# Side-chain replacements in a minibinder against a CagY repeat protein

The starting design was a three-helix, 64-residue minibinder modelled against a bacterial CagY family CD-EC repeat-containing protein, possibly a single domain of it.

Target: LENQALDCLKNAKTEAEKKRCVKDLPKDLQKKVLAKESVRVYLDCVSKAKNEAERKECEKLLTPEARKLLEEAKESVKAYLDCVSQAKTEAEKQECEKLLTPEAKKLLEEEAKKSVRAYLDCVSQAKNEAEKKECEKLLTPEARKLLENQALDCLKNAKTEAEKKRCVKDLPKDLQKKVLAKESVRVYLDCV

Starting design: SSSSSSSISEEDLELLIAIAAALAALFGVDIKSLRRILRRLREAAKNGASVEELIELIKDIFFS

Folding the sequences together gives this model.
């Protein structure tokens, strides 16, 4: 049904013909079909564009739904391509595709929370600094950022030196130095 | 050896990947299919495909 409408639109020459191609579809499906067609027309326009100004003019051909999706994708694609450029295997490149979907971003956040919990449990059971150092293997890059942000929030609300020490005591040593340096800058900027 | 003038710029590749991702969302393409599409686009660009050739590839995937 939808494919028939897309084939109809491919051959339509006028706006009246285009409206006839979709008129029998439910309104939600009409919007999706027209959004898909607008991207196809946009691709043809971009193919012919000679400079950025002409490429920008092509954006007028996009429906609001298609434009929204394209803008969301543009925001994520730089991180995606950086991820792919650093990947050494196809499995690593496949992980990068998660950056292009909102659902995948939620999964990464959940994995980061699990990583932080595992780290803190490991540290709480560690008997010495060597065992605490081994716990650091449980932290993903996203988990380190989460742990850093939690510590900065903790320091912002701390009223005593004892409270400040508790905010950072379980962090990896390099992260402790980073967090305390950032807190010192924040405090300085609040005084001026 | 050919000139590099036919090679795709980083900005053009970013745009084409974004277009493919937007189309994948519109068509409801699952993650496995999106993975295959993105690999085809990246490999074609690495092998010297032009913007026009990548656009035709995208159109073949979604509109043929």
């Amino acid at each position: 049904l939808e494919n028939q409408a897309l084939d109809c639109l491919k051959n339509a020459k006028t706006e009246a013909e285009k409206k006839r191609c979709v008129k029998d579809l439910p309104k939600d499906l009409q919007k999706k079909v027209l959004a898909k067609e607008s991207v196809r027309v946009y691709l043809d326009c971009v193919s012919k564009a000679k400079n950025e100004a002409e490429r920008k003019e092509c954006e007028k051909l996009l429906t609001p739904e298609a434009r929204k999706l394209l803008e969301e994708a543009k925001e994520s694609v730089k991180a995606y391509l950086d991820c792919v450029s650093q990947a050494k295997t196809e499995a690593e490149k496949q992980e990068c595709e998660k950056l292009l979907t909102p659902e995948a971003k939620k999964l990464l956040e959940e994995e980061a929370k699990k990583s932080v919990r595992a780290y803190l449990d490991c540290v709480s059971q560690a008997k010495n600094e060597a065992e605490k150092k081994e716990c650091e293997k449980l932290l993903t890059p996203e988990a380190r950022k989460l742990l850093e942000n939690q510590a900065l929030d903790c320091l912002k609300n701390a009223k005593t030196e004892a409270e400040k020490k508790r905010c950072v005591k379980d962090l990896p040593k390099d992260l402790q130095k980073k967090v305390l340096a950032k807190e010192s800058v924040r405090v300085y900027l609040d005084c001026v | 050896s050919s000139s590099s003038s036919s090679s795709i710029s980083e900005e053009d590749l970013e745009l084409l990947i974004a277009i493919a991702a937007a189309l994948a969302a519109l068509f409801g393409v699952d993650i496995k299919s999106l993975r295959r599409i993105l690999r085809r686009l990246r490999e074609a660009a690495k092998n010297g495909a032009s913007v026009e050739e990548l656009i035709e590839l995208i159109k073949d995937i979604f509109f043929s």

Binder helix 1 lay along a largely hydrophobic, helical surface that included target Val39, Leu43, Leu69, Leu70 and Val77. Helix 2 presented arginines to target Glu90 and Glu97, while helix 3 covered the target stretch from Lys36 to Ser47.

All structures and effects were computed, and none was measured experimentally. Each mutant was built from, and compared with, the best design so far, termed the incumbent.

## L13I/I58N

Binder Leu13 in helix 1 grazed target Leu81, and Ile58 in helix 3 rested against target Leu43. Predicted binding after L13I/I58N was much weaker. The mutant could not be placed confidently. A polar asparagine may have disrupted hydrophobic packing, although neither replacement was tested alone.

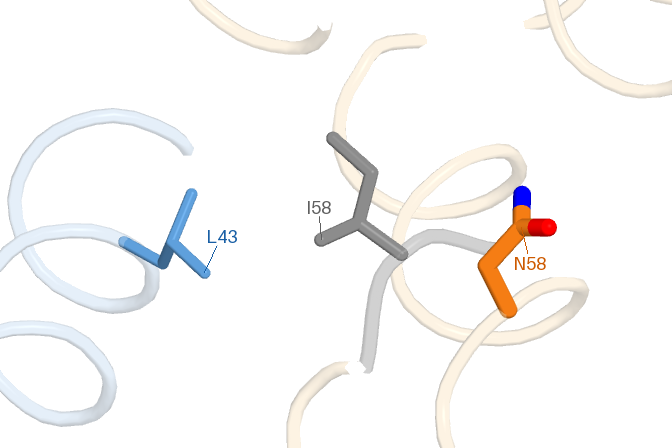
I58N near target Leu43, with the old side chain in gray, the new one in orange and target residues in blue. Throughout, dashed lines are the polar contacts of just the one model drawn; the discussion ignores those that don't recur across predictions.

## F27Y/K59Y

Binder Phe27 in helix 1 contacted target Leu6 and Lys36, while Lys59 in helix 3 formed a salt bridge with target Asp44. Modelled affinity decreased relative to the incumbent. Tyr27 retained only target Lys36, and Tyr59 exchanged the salt bridge for packing and a hydrogen bond with target Arg40. Either loss could have contributed.

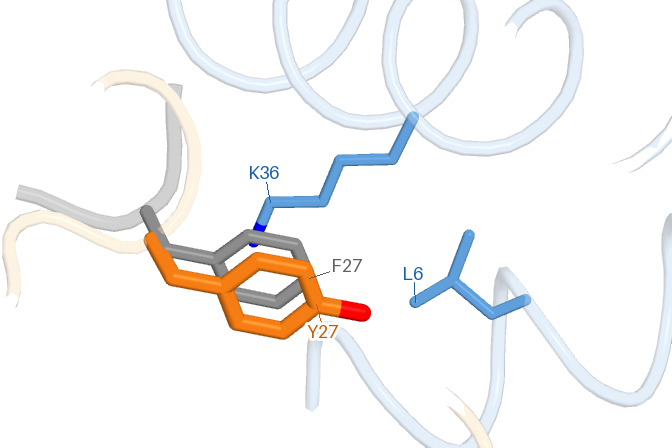
F27Y beside target Leu6 and Lys36.

## L15I/R42H

Binder Leu15 in helix 1 lightly contacted target Tyr42, Val46, Arg55 and Lys74. In helix 2, Arg42 hydrogen-bonded to target Tyr80, touched Val84 and paired with Glu90 and Glu97. With L15I/R42H in place, the binder was predicted to underperform the incumbent. His42 made no lasting contact, probably being too short and weakly charged, and Ile15 brushed only target Tyr42.

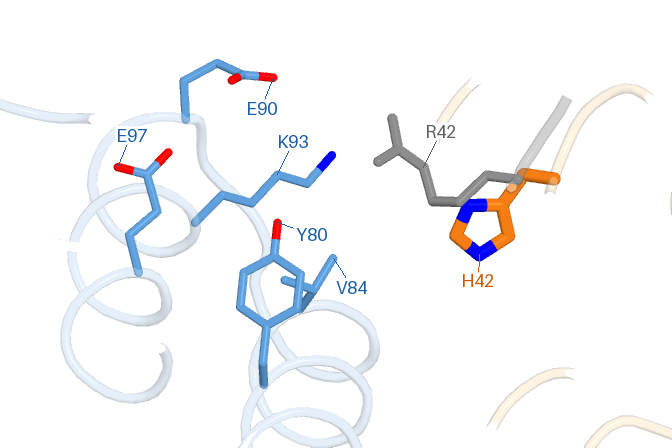
R42H among target Tyr80, Val84, Glu90, Lys93 and Glu97.

## I8A/I55V

Binder Ile8, in a loop, had no persistent partner, whereas Ile55 in helix 3 met target Leu43, Val46 and Ser47. The computed result was likely no change in binding. Ala8 remained free and Val55 kept target Leu43 and Ser47, suggesting that a smaller hydrophobic group sufficed. Neither replacement was kept.

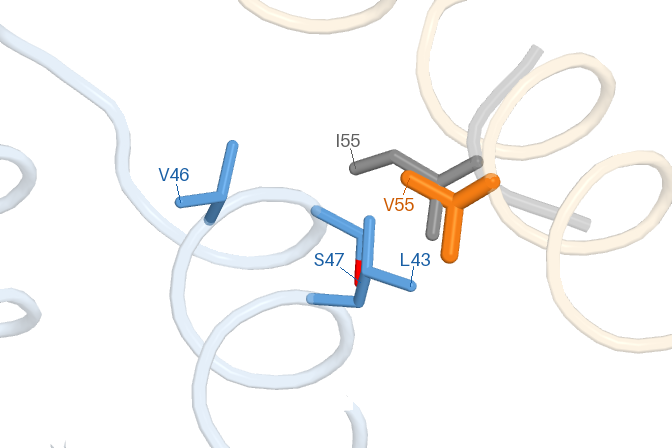
I55V against target Leu43, Val46 and Ser47.

## R42E/K59N

These replacements removed the positive charges that linked binder Arg42 to target Glu90 and Glu97, and binder Lys59 to target Asp44. Predicted binding was about the same, and the incumbent stayed. Glu42 still hydrogen-bonded to target Tyr80, while Asn59 skimmed target Arg40 and Leu43. Binder Arg39 gained a salt bridge with target Glu90, which may have compensated.

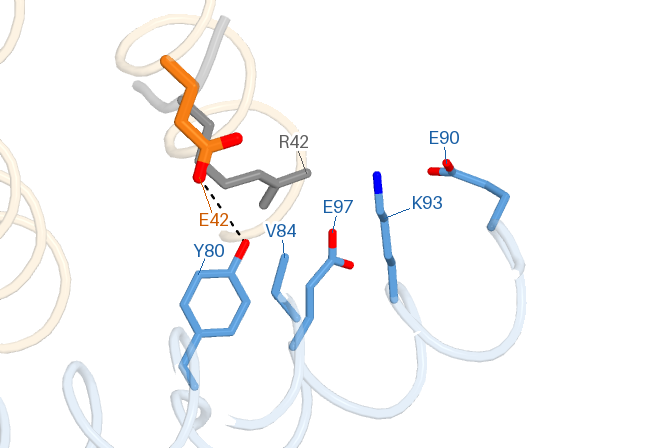
R42E among target Tyr80, Val84, Glu90, Lys93 and Glu97.

## L23Y/E52D

Binder Leu23 in helix 1 sat against target Val39, and Glu52 in helix 3 just reached target Ser47. Modelled affinity fell far below that of the incumbent. Both new residues kept those partners, but binder Ala25 lost target Leu69 and binder Ile58 lost target Leu43. The bulkier tyrosine may have wedged the surfaces apart.

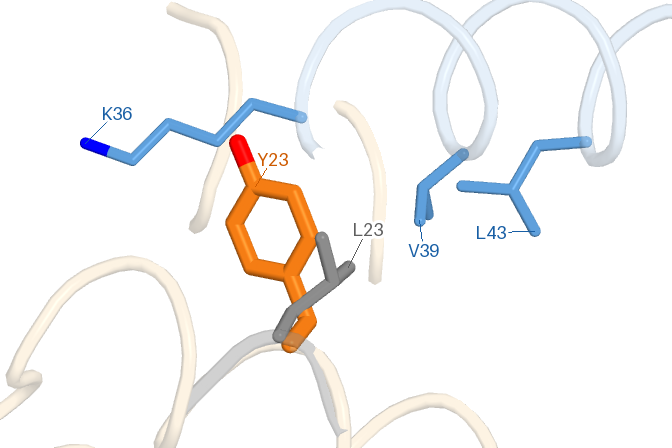
L23Y beside target Lys36, Val39 and Leu43.

## L26R/I31V

Binder Leu26 in helix 1 nestled among target Ala35, Lys36, Glu65 and Leu69, while Ile31 in helix 2 grazed target Glu97. The mutant was predicted to underperform the incumbent severely, and no reliable binding mode emerged. Placing arginine's charge in a partly hydrophobic recess was a plausible cause, since burying a charge strips it of water.

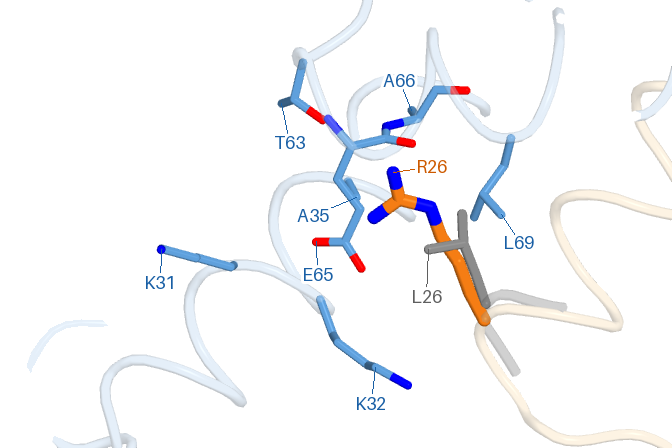
L26R laid onto the earlier design's pose, near target Lys32, Ala35, Glu65 and Leu69.

## L15N/E52D

Binder Leu15 lay loosely among target Tyr42, Val46, Arg55 and Lys74, and binder Glu52 had marginal contact with target Ser47. The prediction pointed to much worse binding, with no confident placement. Those light contacts did not readily explain the loss, although asparagine is more polar than leucine and less favorable in a helix.

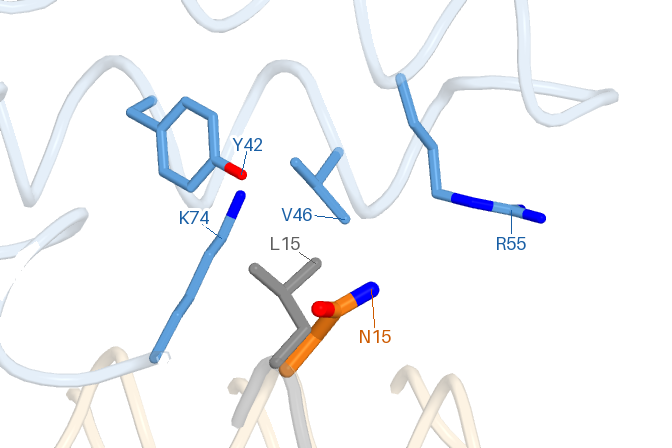
L15N among target Tyr42, Val46, Arg55 and Lys74.

## E11I/A25L

In binder helix 1, Glu11 lay near the like-charged target Glu52, and Ala25 touched target Leu69. Computed binding after E11I/A25L was weaker. Ile11 removed the repulsion but found no partner, and Leu25 scarcely met target Leu69. Binder Ile17 also lost target Tyr80, so the added bulk may have unsettled the helix's packing.

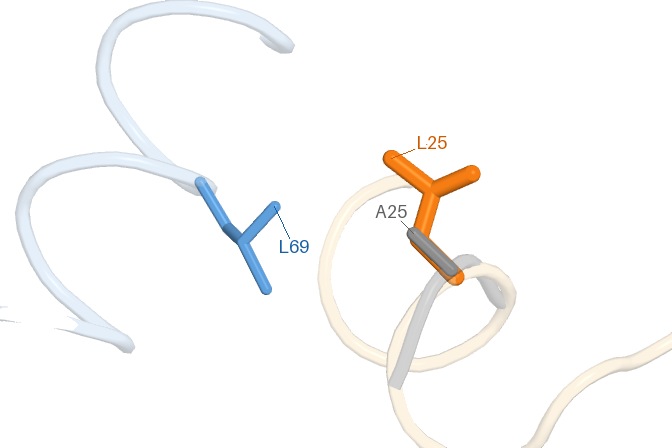
A25L next to target Leu69.

## E11R/E14D

Binder Glu11 faced target Glu52, while Glu14, one turn along helix 1, lay against target Val77 and Leu81. Predicted affinity dropped sharply relative to the incumbent. Arg11 formed a salt bridge with target Glu52, but Asp14 had no stable contact and the binder shifted. The new charge pair apparently could not offset packing lost along helix 1.

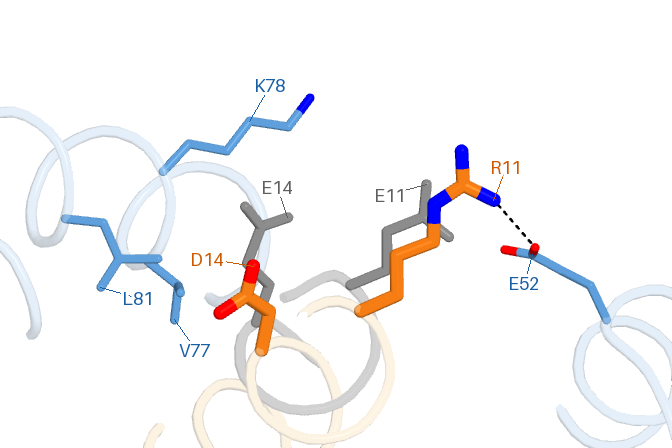
E14D and E11R with target Glu52, Val77, Lys78 and Leu81.

## I17L/A22L

In binder helix 1, Ile17 contacted target Val77 and Tyr80, and Ala22 contacted target Leu69 and Leu70. With I17L/A22L in place, the binder was predicted to outperform the incumbent, and both replacements were carried forward. Leu17 met target Val77 and Leu81, while Leu22 added target Val39 and Ala66 to alanine's partners. Fuller hydrophobic packing probably helped, although neither leucine could be credited alone.

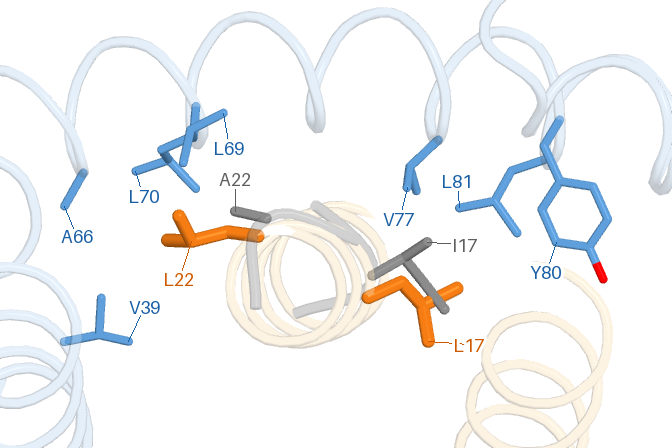
A22L and I17L with target Val39, Ala66, Leu69, Leu70, Val77, Tyr80 and Leu81.

## L22V/I55V

Binder Leu22 spanned target Val39, Ala66, Leu69 and Leu70, and binder Ile55 covered target Leu43, Val46 and Ser47. The calculation indicated likely no change in binding, so the incumbent was retained. Val22 gave up target Val39 and Ala66, and Val55 gave up target Val46. New packing elsewhere, including binder Leu15 against target Val46, may have balanced these losses.

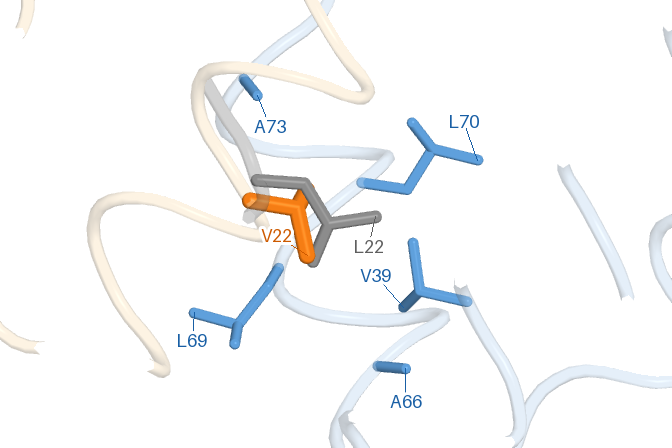
L22V among target Val39, Ala66, Leu69, Leu70 and Ala73.

## E14R/L26A

In the incumbent, Glu14 rested against target Lys78 and Leu81, and Leu26 against target Ala35, Lys36 and Leu69. Expected binding after E14R/L26A was far weaker, and no dependable complex was obtained. Alanine presumably left the recess underfilled, while arginine may have been repelled by target Lys78.

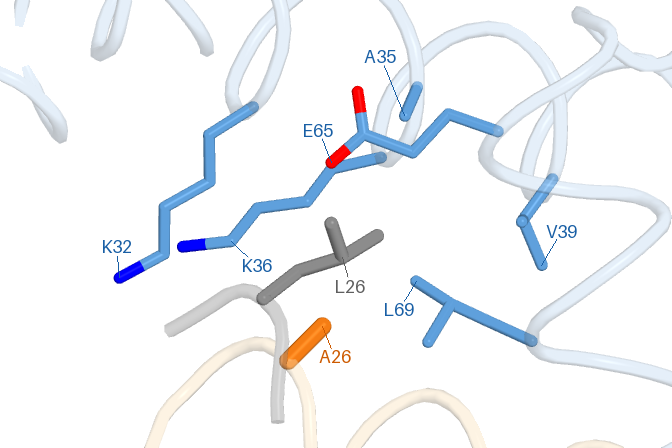
L26A among target Ala35, Lys36, Val39 and Leu69.

## I31R/F63D

Binder Ile31 now contacted target Leu100 and Thr101, and Phe63 in helix 3 lay across target Lys36 and Arg40. Modelled affinity decreased greatly relative to the incumbent. Arg31 kept target Thr101 and paired with target Glu103, but Asp63 only brushed target Lys10. The charges seemed poor substitutes for nonpolar surface, which can pack even against the carbon chains of lysine and arginine.

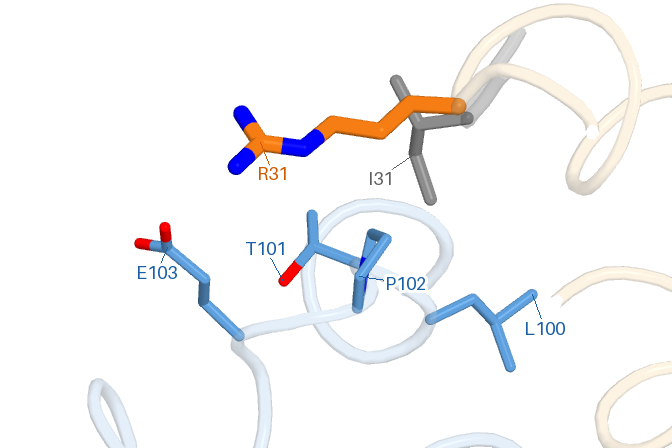
I31R beside target Leu100, Thr101, Pro102 and Glu103.

## L15E/L17E

Binder Leu15 sat loosely by target Tyr42, Val46, Arg55 and Lys74, while binder Leu17 engaged target Val77 and Leu81. With both glutamates in place, the binder fell far short of the incumbent in the prediction. Glu15 hydrogen-bonded to target Tyr42 but approached the like-charged target Glu59, and Glu17 hardly reached the former partners. Charge repulsion and lost hydrophobic contact probably both contributed.

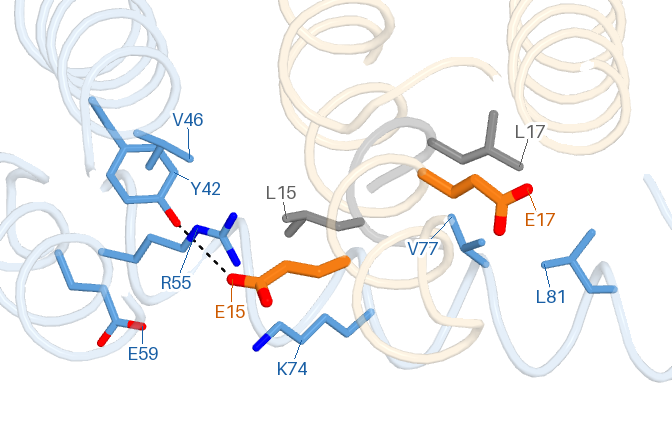
L15E and L17E with target Tyr42, Val46, Glu59, Val77 and Leu81.

## D12E/A18E

In binder helix 1, Asp12 formed a salt bridge with target Arg55, and Ala18 touched target Ala73 and Lys74. The prediction was likely better binding, and this mutant became the incumbent. Glu12 preserved the bridge, Glu18 lay against target Lys74 and Val77, and binder Ala21 and Ala25 gained target Ala73 and Pro102, respectively, though some other contacts lapsed. Glutamate's longer reach, and its greater helix propensity than aspartate, may have helped.

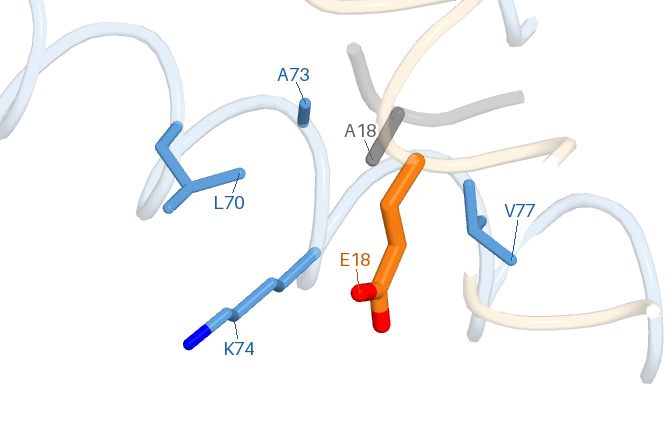
A18E among target Leu70, Ala73, Lys74 and Val77.

## S1N/E52K

Ser1, in the binder's terminal loop, had no regular partner, and binder Glu52 grazed target Ser47. Predicted binding after S1N/E52K was about the same, and neither replacement was adopted. Asn1 stayed free and Lys52 remained marginal, consistent with both positions being peripheral.

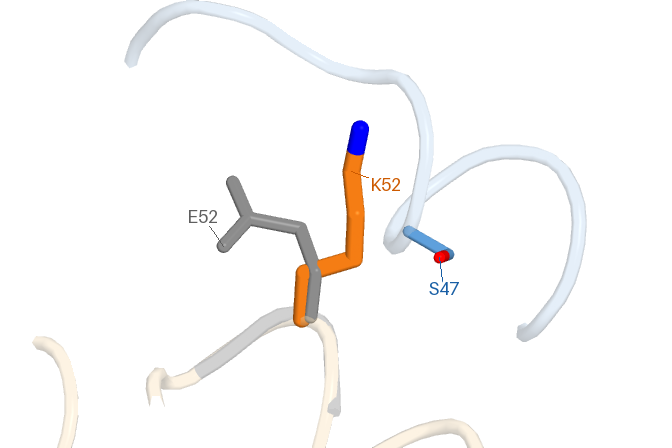
E52K near target Ser47.

## The final design: D12E/I17L/A18E/A22L

The best design overall differed from the start only in helix 1. It was predicted to bind better than the starting design, with a confidently modelled interface.

Final design: SSSSSSSISEEELELLLEIAALLAALFGVDIKSLRRILRRLREAAKNGASVEELIELIKDIFFS

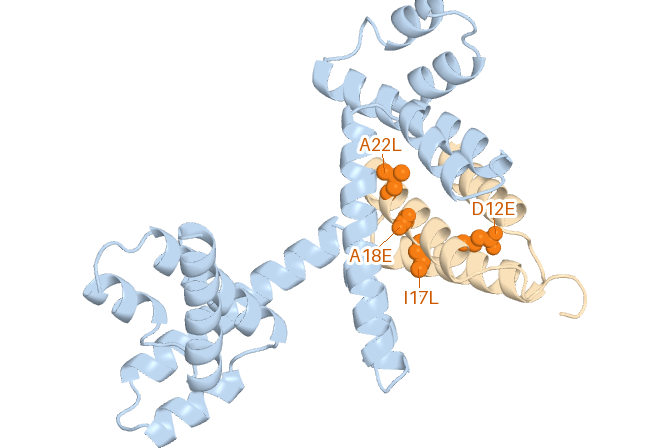
The whole final complex, with the target in pale blue, the binder in pale orange and the side chains that differ from the start as orange spheres.

## What the predictions favored

The predictions favored a hydrophobic face on binder helix 1, with Leu17 against target Val77 and Tyr80, Ile19 against target Leu43, and Leu22, Leu23 and Leu26 around target Val39, Leu69 and Leu70. Valine also appeared adequate at binder position 22. Glutamate suited binder position 12, opposite target Arg55, and position 18, alongside target Lys74. On the other binder helices, nonpolar Ile31, Ile55 and Phe63 extended the interface, with valine tolerated at 55. Binder Arg35 and Arg42 paired with target Glu97, although the salt bridges of binder Arg42 and Lys59 were dispensable in one mutant.

Because replacements came in pairs, the cautions for single positions remained inferences. The predictions disfavored mutants that put polar or charged groups at binder positions 15, 17, 26, 31, 58 or 63, enlarged residue 23 or 25, shrank Leu26 or replaced Glu14. Overall, they favored preserving close hydrophobic packing over trading it for a new salt bridge or hydrogen bond.